User: How does a nanobody grip a site where exposed nonpolar side chains lie among charged ones? The target is a Pseudomonas cytoplasmic protein, or possibly one domain of it.

Target: MRTSIYDRISEQRLREEQRQEEERLAQEALDAPPPPSERFLTNELSFVRPVGFKDKTFHVFTLTDIGPSPLSVVVGRSVVEDDADLETVAQQLLKELGKSLSHLQWVEPLFPTQIAGVDARQVEFKWRQQGQPVHQLQVIFLHQDEQQQPLLMQITATSNGTKGMTPEERAAFFSIIDTLELRRPDAAPDTTDGEAVSV

Starting nanobody: QVQLQESGGGLVQPGGSLRLSCAASGFTISDALMNWVRQAPEKGLEWVSAILSTDGRTYYKDSVKGRFTVSRDNAKNTLYLQMNSLKPEDAAQYYCAKYEQEDFELKEYRGQGTQVTVSS

Modelled complex:
């Protein structure tokens, strides 16, 4: 049962309360240090990200320009706590998979490994999306953004073939993983910035 | 019943080699993700190497890449770890492990391990 709050407040009283609250917030903003602003950066552009907007950036690579792709790879990121433990985060992700995915079948269990010089976890599973087969191979690890905000990085290959992921699709995913290099603000400069890469 | 029996450990000088074996029973070793893990005194358990069930792709901790090789012999149902160029920091109790995803819990089956000691 919902109760309408508009039935309890006169229009004049509500407007005066809103005006007073706006004045109070304006005074607090003048007295407090400004909140930090973050600049969102890509290879092509940058802008100041408005306060309160969450960066949900991910990269998607497909074999098709339009419509379904037989193989896709998604590079995702999520903010995590400063003291996040990769094993704990990985176990939580597995539990969420079970709650949201239908007909989940494990192909390879979650296991520890090292990728690009850092600790990682890898897992492989199948499920069905509205009756259609989905076969996924996922690598996860912890990293930091330019502001040293801790991140969970997730790289996921998805195959929708009826017989699961093919050897060619597995090889494509692992070519990404095997050539992965982490970029960090405090790392040595990338020496490849002088090399031409055609796009 | 899953059983794992490690062997092949011993005392070796720095730069030496050992080959560890892990005999498996109660399951087919090529159907499982198999791992080598180790524990040195006063340290926690450390992952060393893995071999996938699906395609046999191998994985190594960075500190052992190029020195250790994981393999399996399916006819003998046995996992191996060839360890070359051994260093004092490689000294540990070595375990083979079968990982199994039982619903949303990772189960680990380990043997009793085999000791590797590296000293002059």
């Amino acid at each position: 049962m919902r109760t309408s709050i508009y039935d309890r407040i006169s229009e004049q009283r509500l407007r005066e309360e809103q005006r007073q609250e706006e004045e109070r917030l304006a005074q607090e903003a003048l007295d407090a240090p400004p909140p930090p602003s973050e600049r969102f950066l890509t290879n092509e552009l940058s802008f100041v990200r408005p306060v309160g907007f969450k960066d949900k950036t991910f990269h998607v690579f497909t074999l098709t320009d339009i419509g379904p792709s037989p193989l896709s790879v998604v590079v995702g990121r999520s903010v995590v706590e400063d003291d996040a433990d990769l094993e704990t985060v990985a176990q939580q992700l597995l539990k969420e998979l079970g709650k949201s995915l239908s007909h989940l079948q494990w192909v390879e269990p979650l296991f520890p490994t090292q990728i690009a010089g850092v600790d990682a976890r890898q897992v492989e599973f199948k499920w069905r999306q509205q009756g259609q087969p989905v076969h996924q191979l996922q690598v996860i690890f912890l990293h930091q953004d330019e502001q040293q905000q801790p991140l969970l990085m997730q790289i996921t290959a998805t195959s929708n073939g009826t017989k699961g992921m093919t050897p060619e699709e597995r090889a494509a995913f692992f070519s990404i993983i095997d050539t992965l290099e982490l970029r960090r603000p405090d790392a040595a400069p990338d020496t490849t910035d002088g090399e031409a890469v055609s796009v | 019943q899953v059983q794992l029996q490690e062997s092949g450990g011993g005392l070796v000088q720095p730069g030496g080699s050992l080959r560890l074996s892990c005999a498996a029973s109660g399951f087919t070793i090529s159907d499982a993700l198999m791992n080598w893990v180790r524990q040195a005194p006063e340290k926690g358990l450390e992952w060393v190497s893995a071999i996938l069930s699906t395609d046999g792709r191998t994985y190594y901790k960075d500190s052992v890449k190029g020195r250790f090789t994981v393999s399996r012999d399916n006819a003998k149902n046995t996992l191996y770890l060839q360890m070359n160029s051994l260093k004092p920091e490689d000294a540990a109790q070595y375990y083979c492990a079968k990982y199994e995803q039982e619903d949303f819990e990772l189960k680990e089956y380990r043997g009793q391990g085999t000791q590797v000691t590296v000293s002059s």

Model: It has to cover the greasy surface while giving nearby polar groups partners or access to water. Here, binder L33, L52, Y59 and Y99 gather around target F111, CDR2 meets the target's charged E108, R170 and D178, and CDR3 reaches target W106. Numbering is sequential along each chain and follows no antibody scheme. All structures and outcomes are computed, with no measurement behind them.

User: What do D55R and Y59M do?

Model: Predicted affinity falls sharply. In CDR2, D55 forms a salt bridge with target R170, whereas arginine brings a like charge and settles against target P167. M59 still touches target F111 and Q122 but loses tyrosine's hydrogen bond to Q122. Either loss could matter, and the starting design stays.

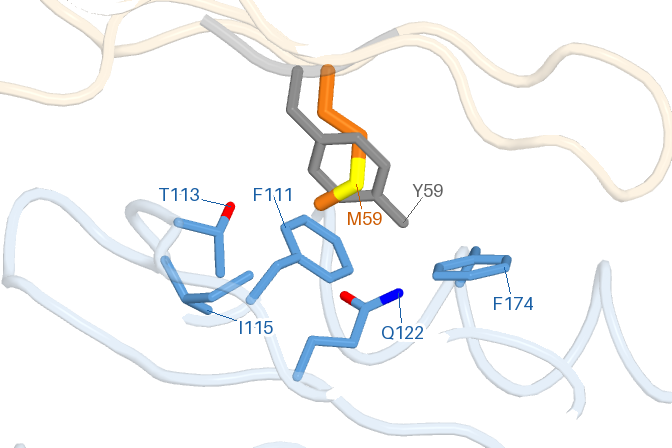
Y59M near target F111 and Q122, with the old side chain gray, the new one orange and target residues blue. Each close-up shows one of several predicted models, with close polar atoms joined by dashes; the text goes by what most predictions agree on, which may be fewer bonds.

User: What about Q101E and L106M in CDR3?

Model: The pair is predicted to be harmless, but brings no gain and is not kept. E101 preserves glutamine's contacts, and M106 lies against target L94, P109 and L110, where leucine only skims the surface. Binder D103 and F104 lose contact with target W106, which may cancel any benefit.

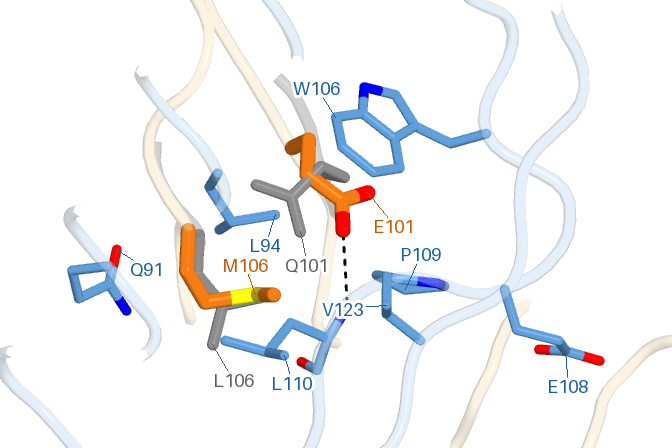
Q101E and L106M beside target L94, W106, P109 and L110.

User: And T54V with L106K?

Model: This design ranks higher and becomes the best design so far, so both mutations carry forward. In CDR2, valine gives up threonine's side-chain hydrogen bonds to target E108 and R170, keeps the backbone bond to E108, and adds nonpolar contact with target V107. K106 replaces a loosely engaged leucine with a salt bridge to target E87. Both changes are plausible contributors.

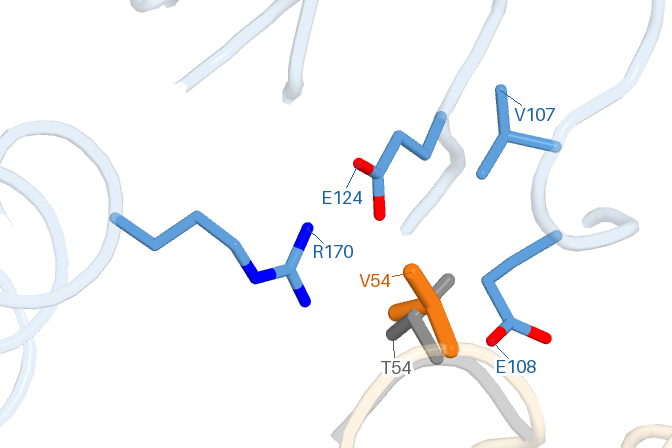
T54V among target V107, E108 and R170.

User: How do L33Y and Y59D fare?

Model: They bring a large predicted loss. In CDR1, the bulkier Y33 still meets target P109 and F111 but no longer E108. D59 hydrogen bonds to target T113, abandoning F111 and Q122, and binder A50 also loses touch with F111. Placing a charge beside that nonpolar ring is a likely cost, though Y33 may share the blame.

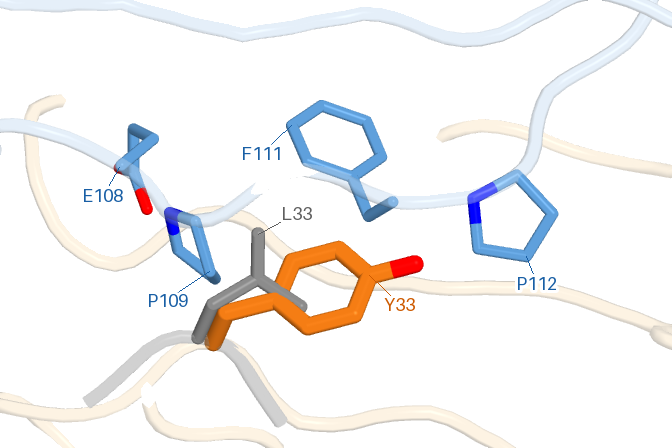
L33Y near target E108, P109 and F111.

User: What happens with L33V and R57Q?

Model: The design is far less likely to bind, by the model, and has no reliable pose from which to read new contacts. Valine shortens a side chain that reaches target E108, P109 and F111. In CDR2, glutamine removes the charge from R57, which rests on target F174 and pairs with D178.

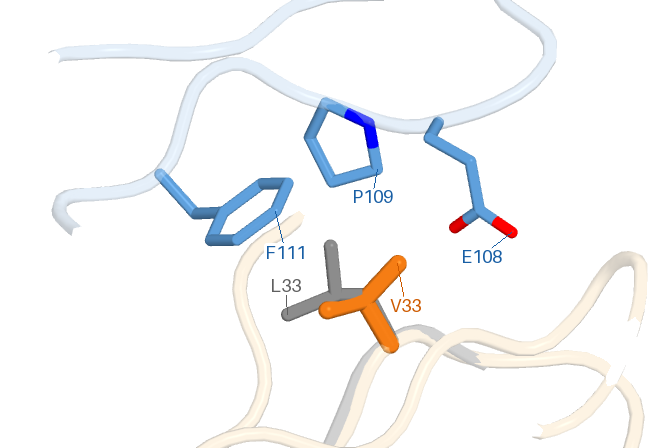
L33V laid onto the earlier design's pose, with target E108, P109 and F111.

User: And Q101T with K106L?

Model: It ranks far below the best design so far. The shorter T101 still touches target W106 but loses P109 and the hydrogen bond to the L110 backbone. Restoring binder L106 removes the salt bridge to target E87, and binder D103 loses its backbone bond to target W106. CDR3 seems to loosen at several points.

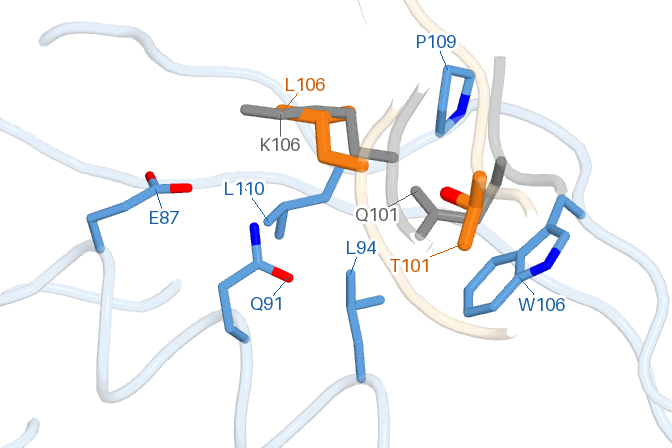
Q101T and K106L with target E87, W106, P109 and L110.

User: What do E100S and D103I do in that loop?

Model: They are predicted to be harmful. Binder position 100 only grazes target P109 with either residue. I103 loses the backbone hydrogen bond to target W106 and merely brushes L94 and G98. A branched side chain may shift the loop's backbone, although an effect of E100S cannot be excluded.

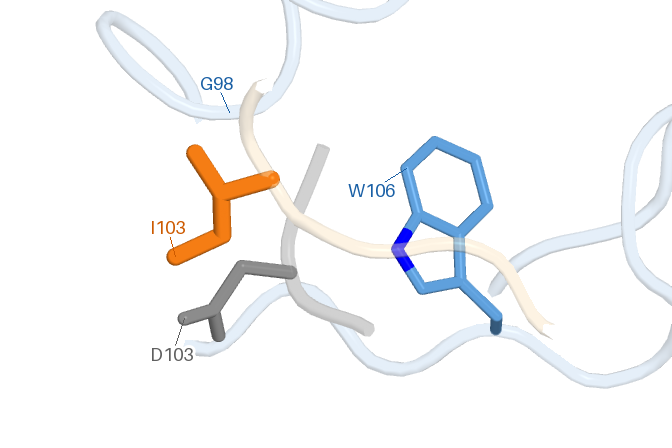
D103I near target G98 and W106.

User: How about Y59S and K106N?

Model: Predicted affinity falls. Serine seems too small to replace tyrosine's ring, hardly reaching target F111 and losing Q122. N106 touches target L110 and hydrogen bonds to its backbone, but forfeits the salt bridge with target E87. The new contacts apparently do not repay the combined losses.

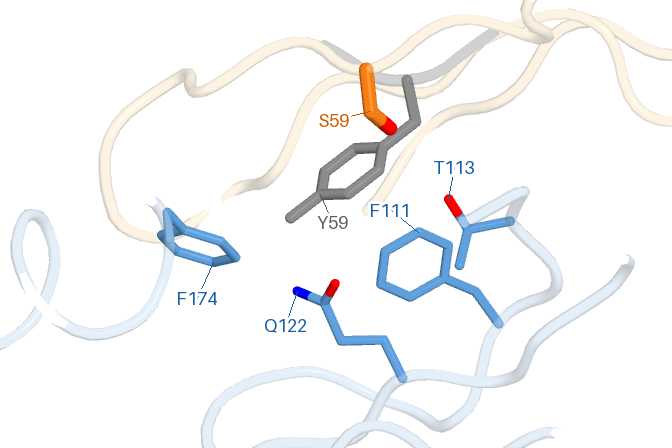
Y59S with target F111, T113 and Q122.

User: And S53N with Y99F?

Model: The ranking is about level, and neither mutation is kept. In CDR2, N53 retains the hydrogen bonds to target E108 and adds one to the V107 backbone, without evident reward. In CDR3, F99 covers target P109 and F111 as tyrosine does, suggesting that the hydroxyl is dispensable.

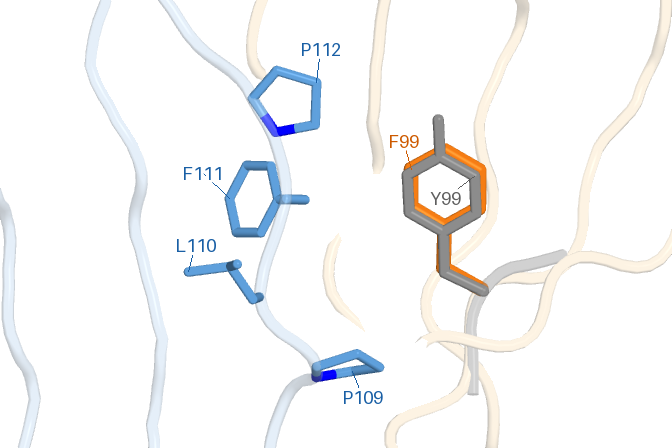
Y99F beside target P109 and F111.

User: What comes of V54L and K106Y?

Model: The result is a predicted loss. L54 keeps target V107 and the backbone bond to E108, but now leans on R170 in place of E108. Y106 lies against target Q91 and L110, with no charge to offer E87. The cause could be the missing salt bridge, a poorer fit for leucine, or both.

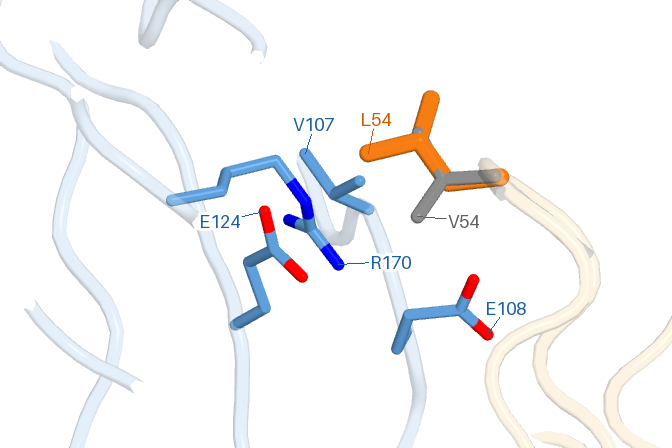
V54L among target V107, E108 and R170.

User: What about Y99V and D103F?

Model: This design ranks much lower. V99 touches target P109 but falls short of F111, probably leaving that ring less covered. F103 keeps the backbone bond to target W106, yet its large nonpolar side chain finds no partner on the target.

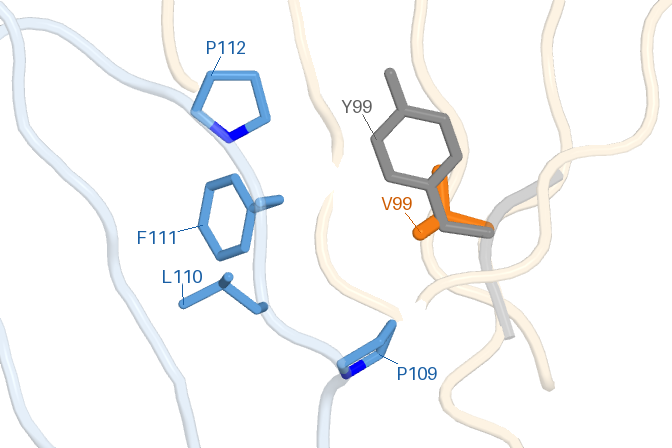
Y99V near target P109 and F111.

User: And Y59F with F104W?

Model: Predicted affinity is essentially unchanged, so the best design so far stands. F59 loses the hydrogen bond to target Q122 but stays against F111 and Q122 and also reaches F174. In CDR3, W104 keeps target K95 and trades G98 and W106 for L94. Both positions appear to accept another aromatic ring, unless opposing effects cancel.

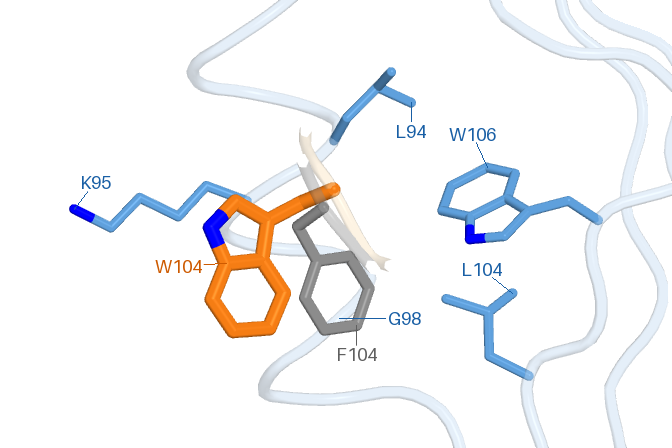
Binder F104W with target L94, K95, G98 and W106.

User: What do R57L and Y99R do?

Model: They are predicted to be very harmful, and the binder cannot be placed with confidence. Leucine cannot reproduce R57's salt bridge with target D178, while R99 would bring a charge to the nonpolar target P109 and F111. Both explanations are inferences from the old contacts.

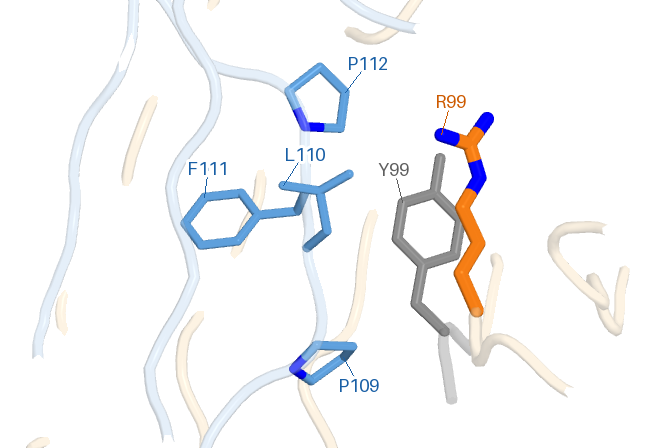
Y99R laid onto the earlier design's pose, near target P109 and F111.

User: How does D55R fare alongside Y59F?

Model: Predicted affinity drops steeply. R55 again exchanges the salt bridge with target R170 for contact with P167, and neighbouring binder V54 loses its snug fit against target V107 and E108. F59 makes the same contacts as in the harmless pairing with F104W, so the charge reversal is the likelier cause.

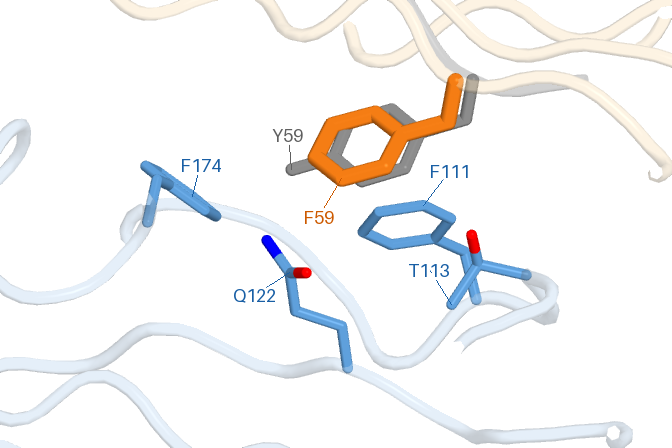
Y59F with target F111, Q122 and F174.

User: And Y99L with D103W?

Model: The design ranks lower. L99 still touches target P109 and F111, and W103 keeps the backbone bond to target W106, so the contacts do not explain the decline.

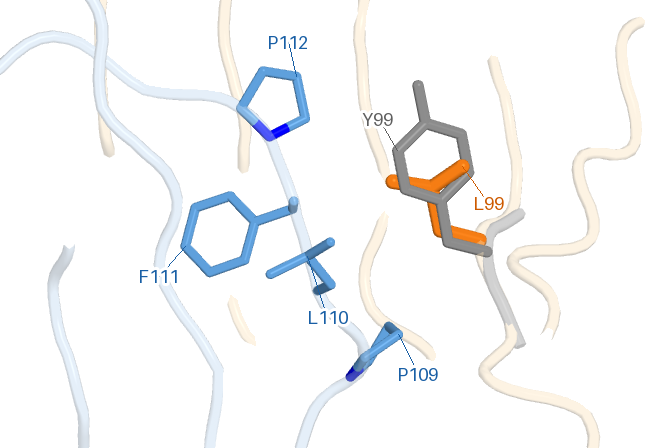
Y99L beside target P109 and F111.

User: What about Y99L with Q101M?

Model: This is a predicted gain, and both mutations join the best design so far. L99 maintains contact with target P109 and F111. M101 gives up the hydrogen bond to the target L110 backbone but adds L94 to its contacts with W106 and P109. Binder K106 also settles against target L110, while binder F104 leaves target K95. Flexible, nonpolar methionine plausibly suits this greasy patch, though neither mutation is tested alone.

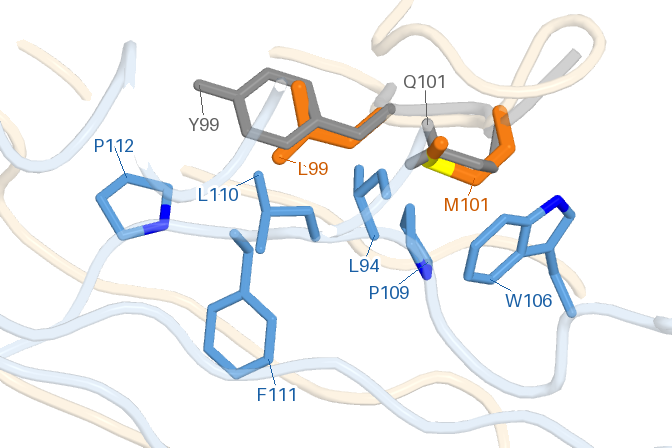
Q101M and Y99L among target L94, W106, P109 and F111.

User: From there, what do R57T and L99I do?

Model: They make binding much less likely, by the model. T57 has no lasting contact with the target, giving up both F174 and D178. I99, branched nearer the backbone than leucine, keeps target P109 but misses F111, as valine does. Binder Y59 picks up target F174, evidently without making up the difference.

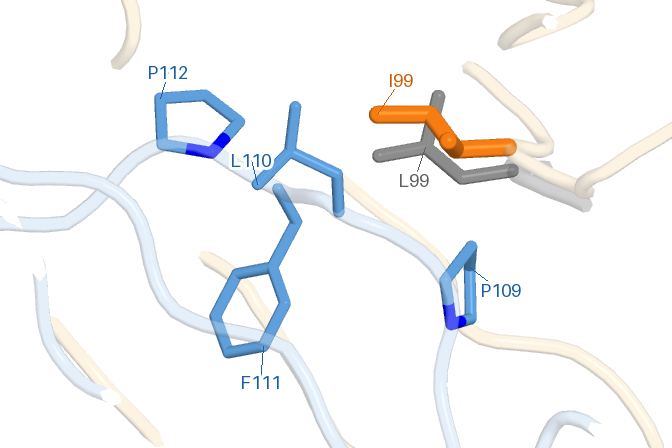
L99I near target P109 and F111.

User: And R57D with Y59F?

Model: The predicted loss is large, and no dependable pose emerges. Aspartate would put a negative charge near target D178, where arginine supplies a positive one. F59 lacks the hydroxyl that bonds to target Q122, but is tolerated alongside F104W, so suspicion falls mainly on R57D.

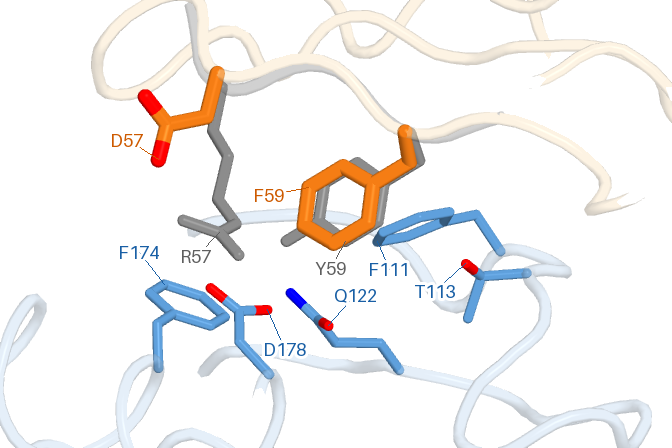
Y59F and R57D laid onto the earlier design's pose, with target F111, Q122, F174 and D178.

User: Which design is best overall?

Model: The one carrying T54V, Y99L, Q101M and L106K. It ranks higher than the start, and its interface is predicted with confidence.

Final nanobody: QVQLQESGGGLVQPGGSLRLSCAASGFTISDALMNWVRQAPEKGLEWVSAILSVDGRTYYKDSVKGRFTVSRDNAKNTLYLQMNSLKPEDAAQYYCAKLEMEDFEKKEYRGQGTQVTVSS

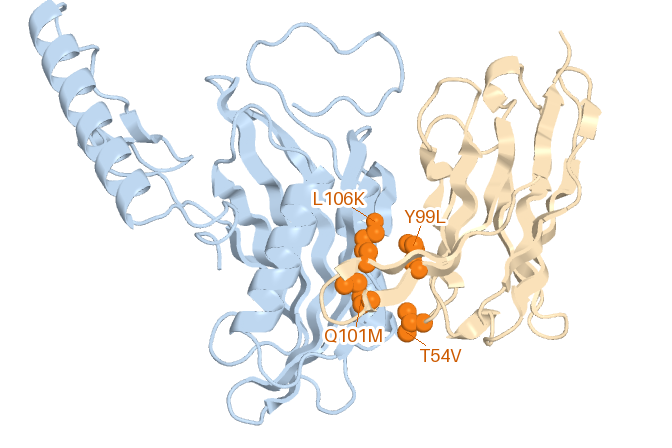
The whole final complex, with the target pale blue, the binder pale orange and side chains that differ from the start as orange spheres.

User: So what does this target want from a binder?

Model: The predictions favor a nonpolar centre flanked by matched charges, though paired mutations make each position's preference an inference. Target P109 and F111 are best covered by binder L33, an aromatic ring at 59, and leucine or an aromatic at 99, supported by A50 and L52. Binder V54 suits target V107, and M101 suits the patch around target L94 and W106, beside an aromatic at binder 104. Framework W47 and D62 hold target P112 through Q114, but are never varied.

Around that centre, the favored design pairs binder D55 with target R170, binder R57 with target D178, and binder K106 with target E87. It also keeps backbone hydrogen bonds from binder 53 and 54 to target E108, and from binder D103 to target W106.

The predictions argue against removing or reversing those paired charges, and against small polar residues at binder 59, valine, isoleucine or arginine at 99, and bulky nonpolar residues at 103.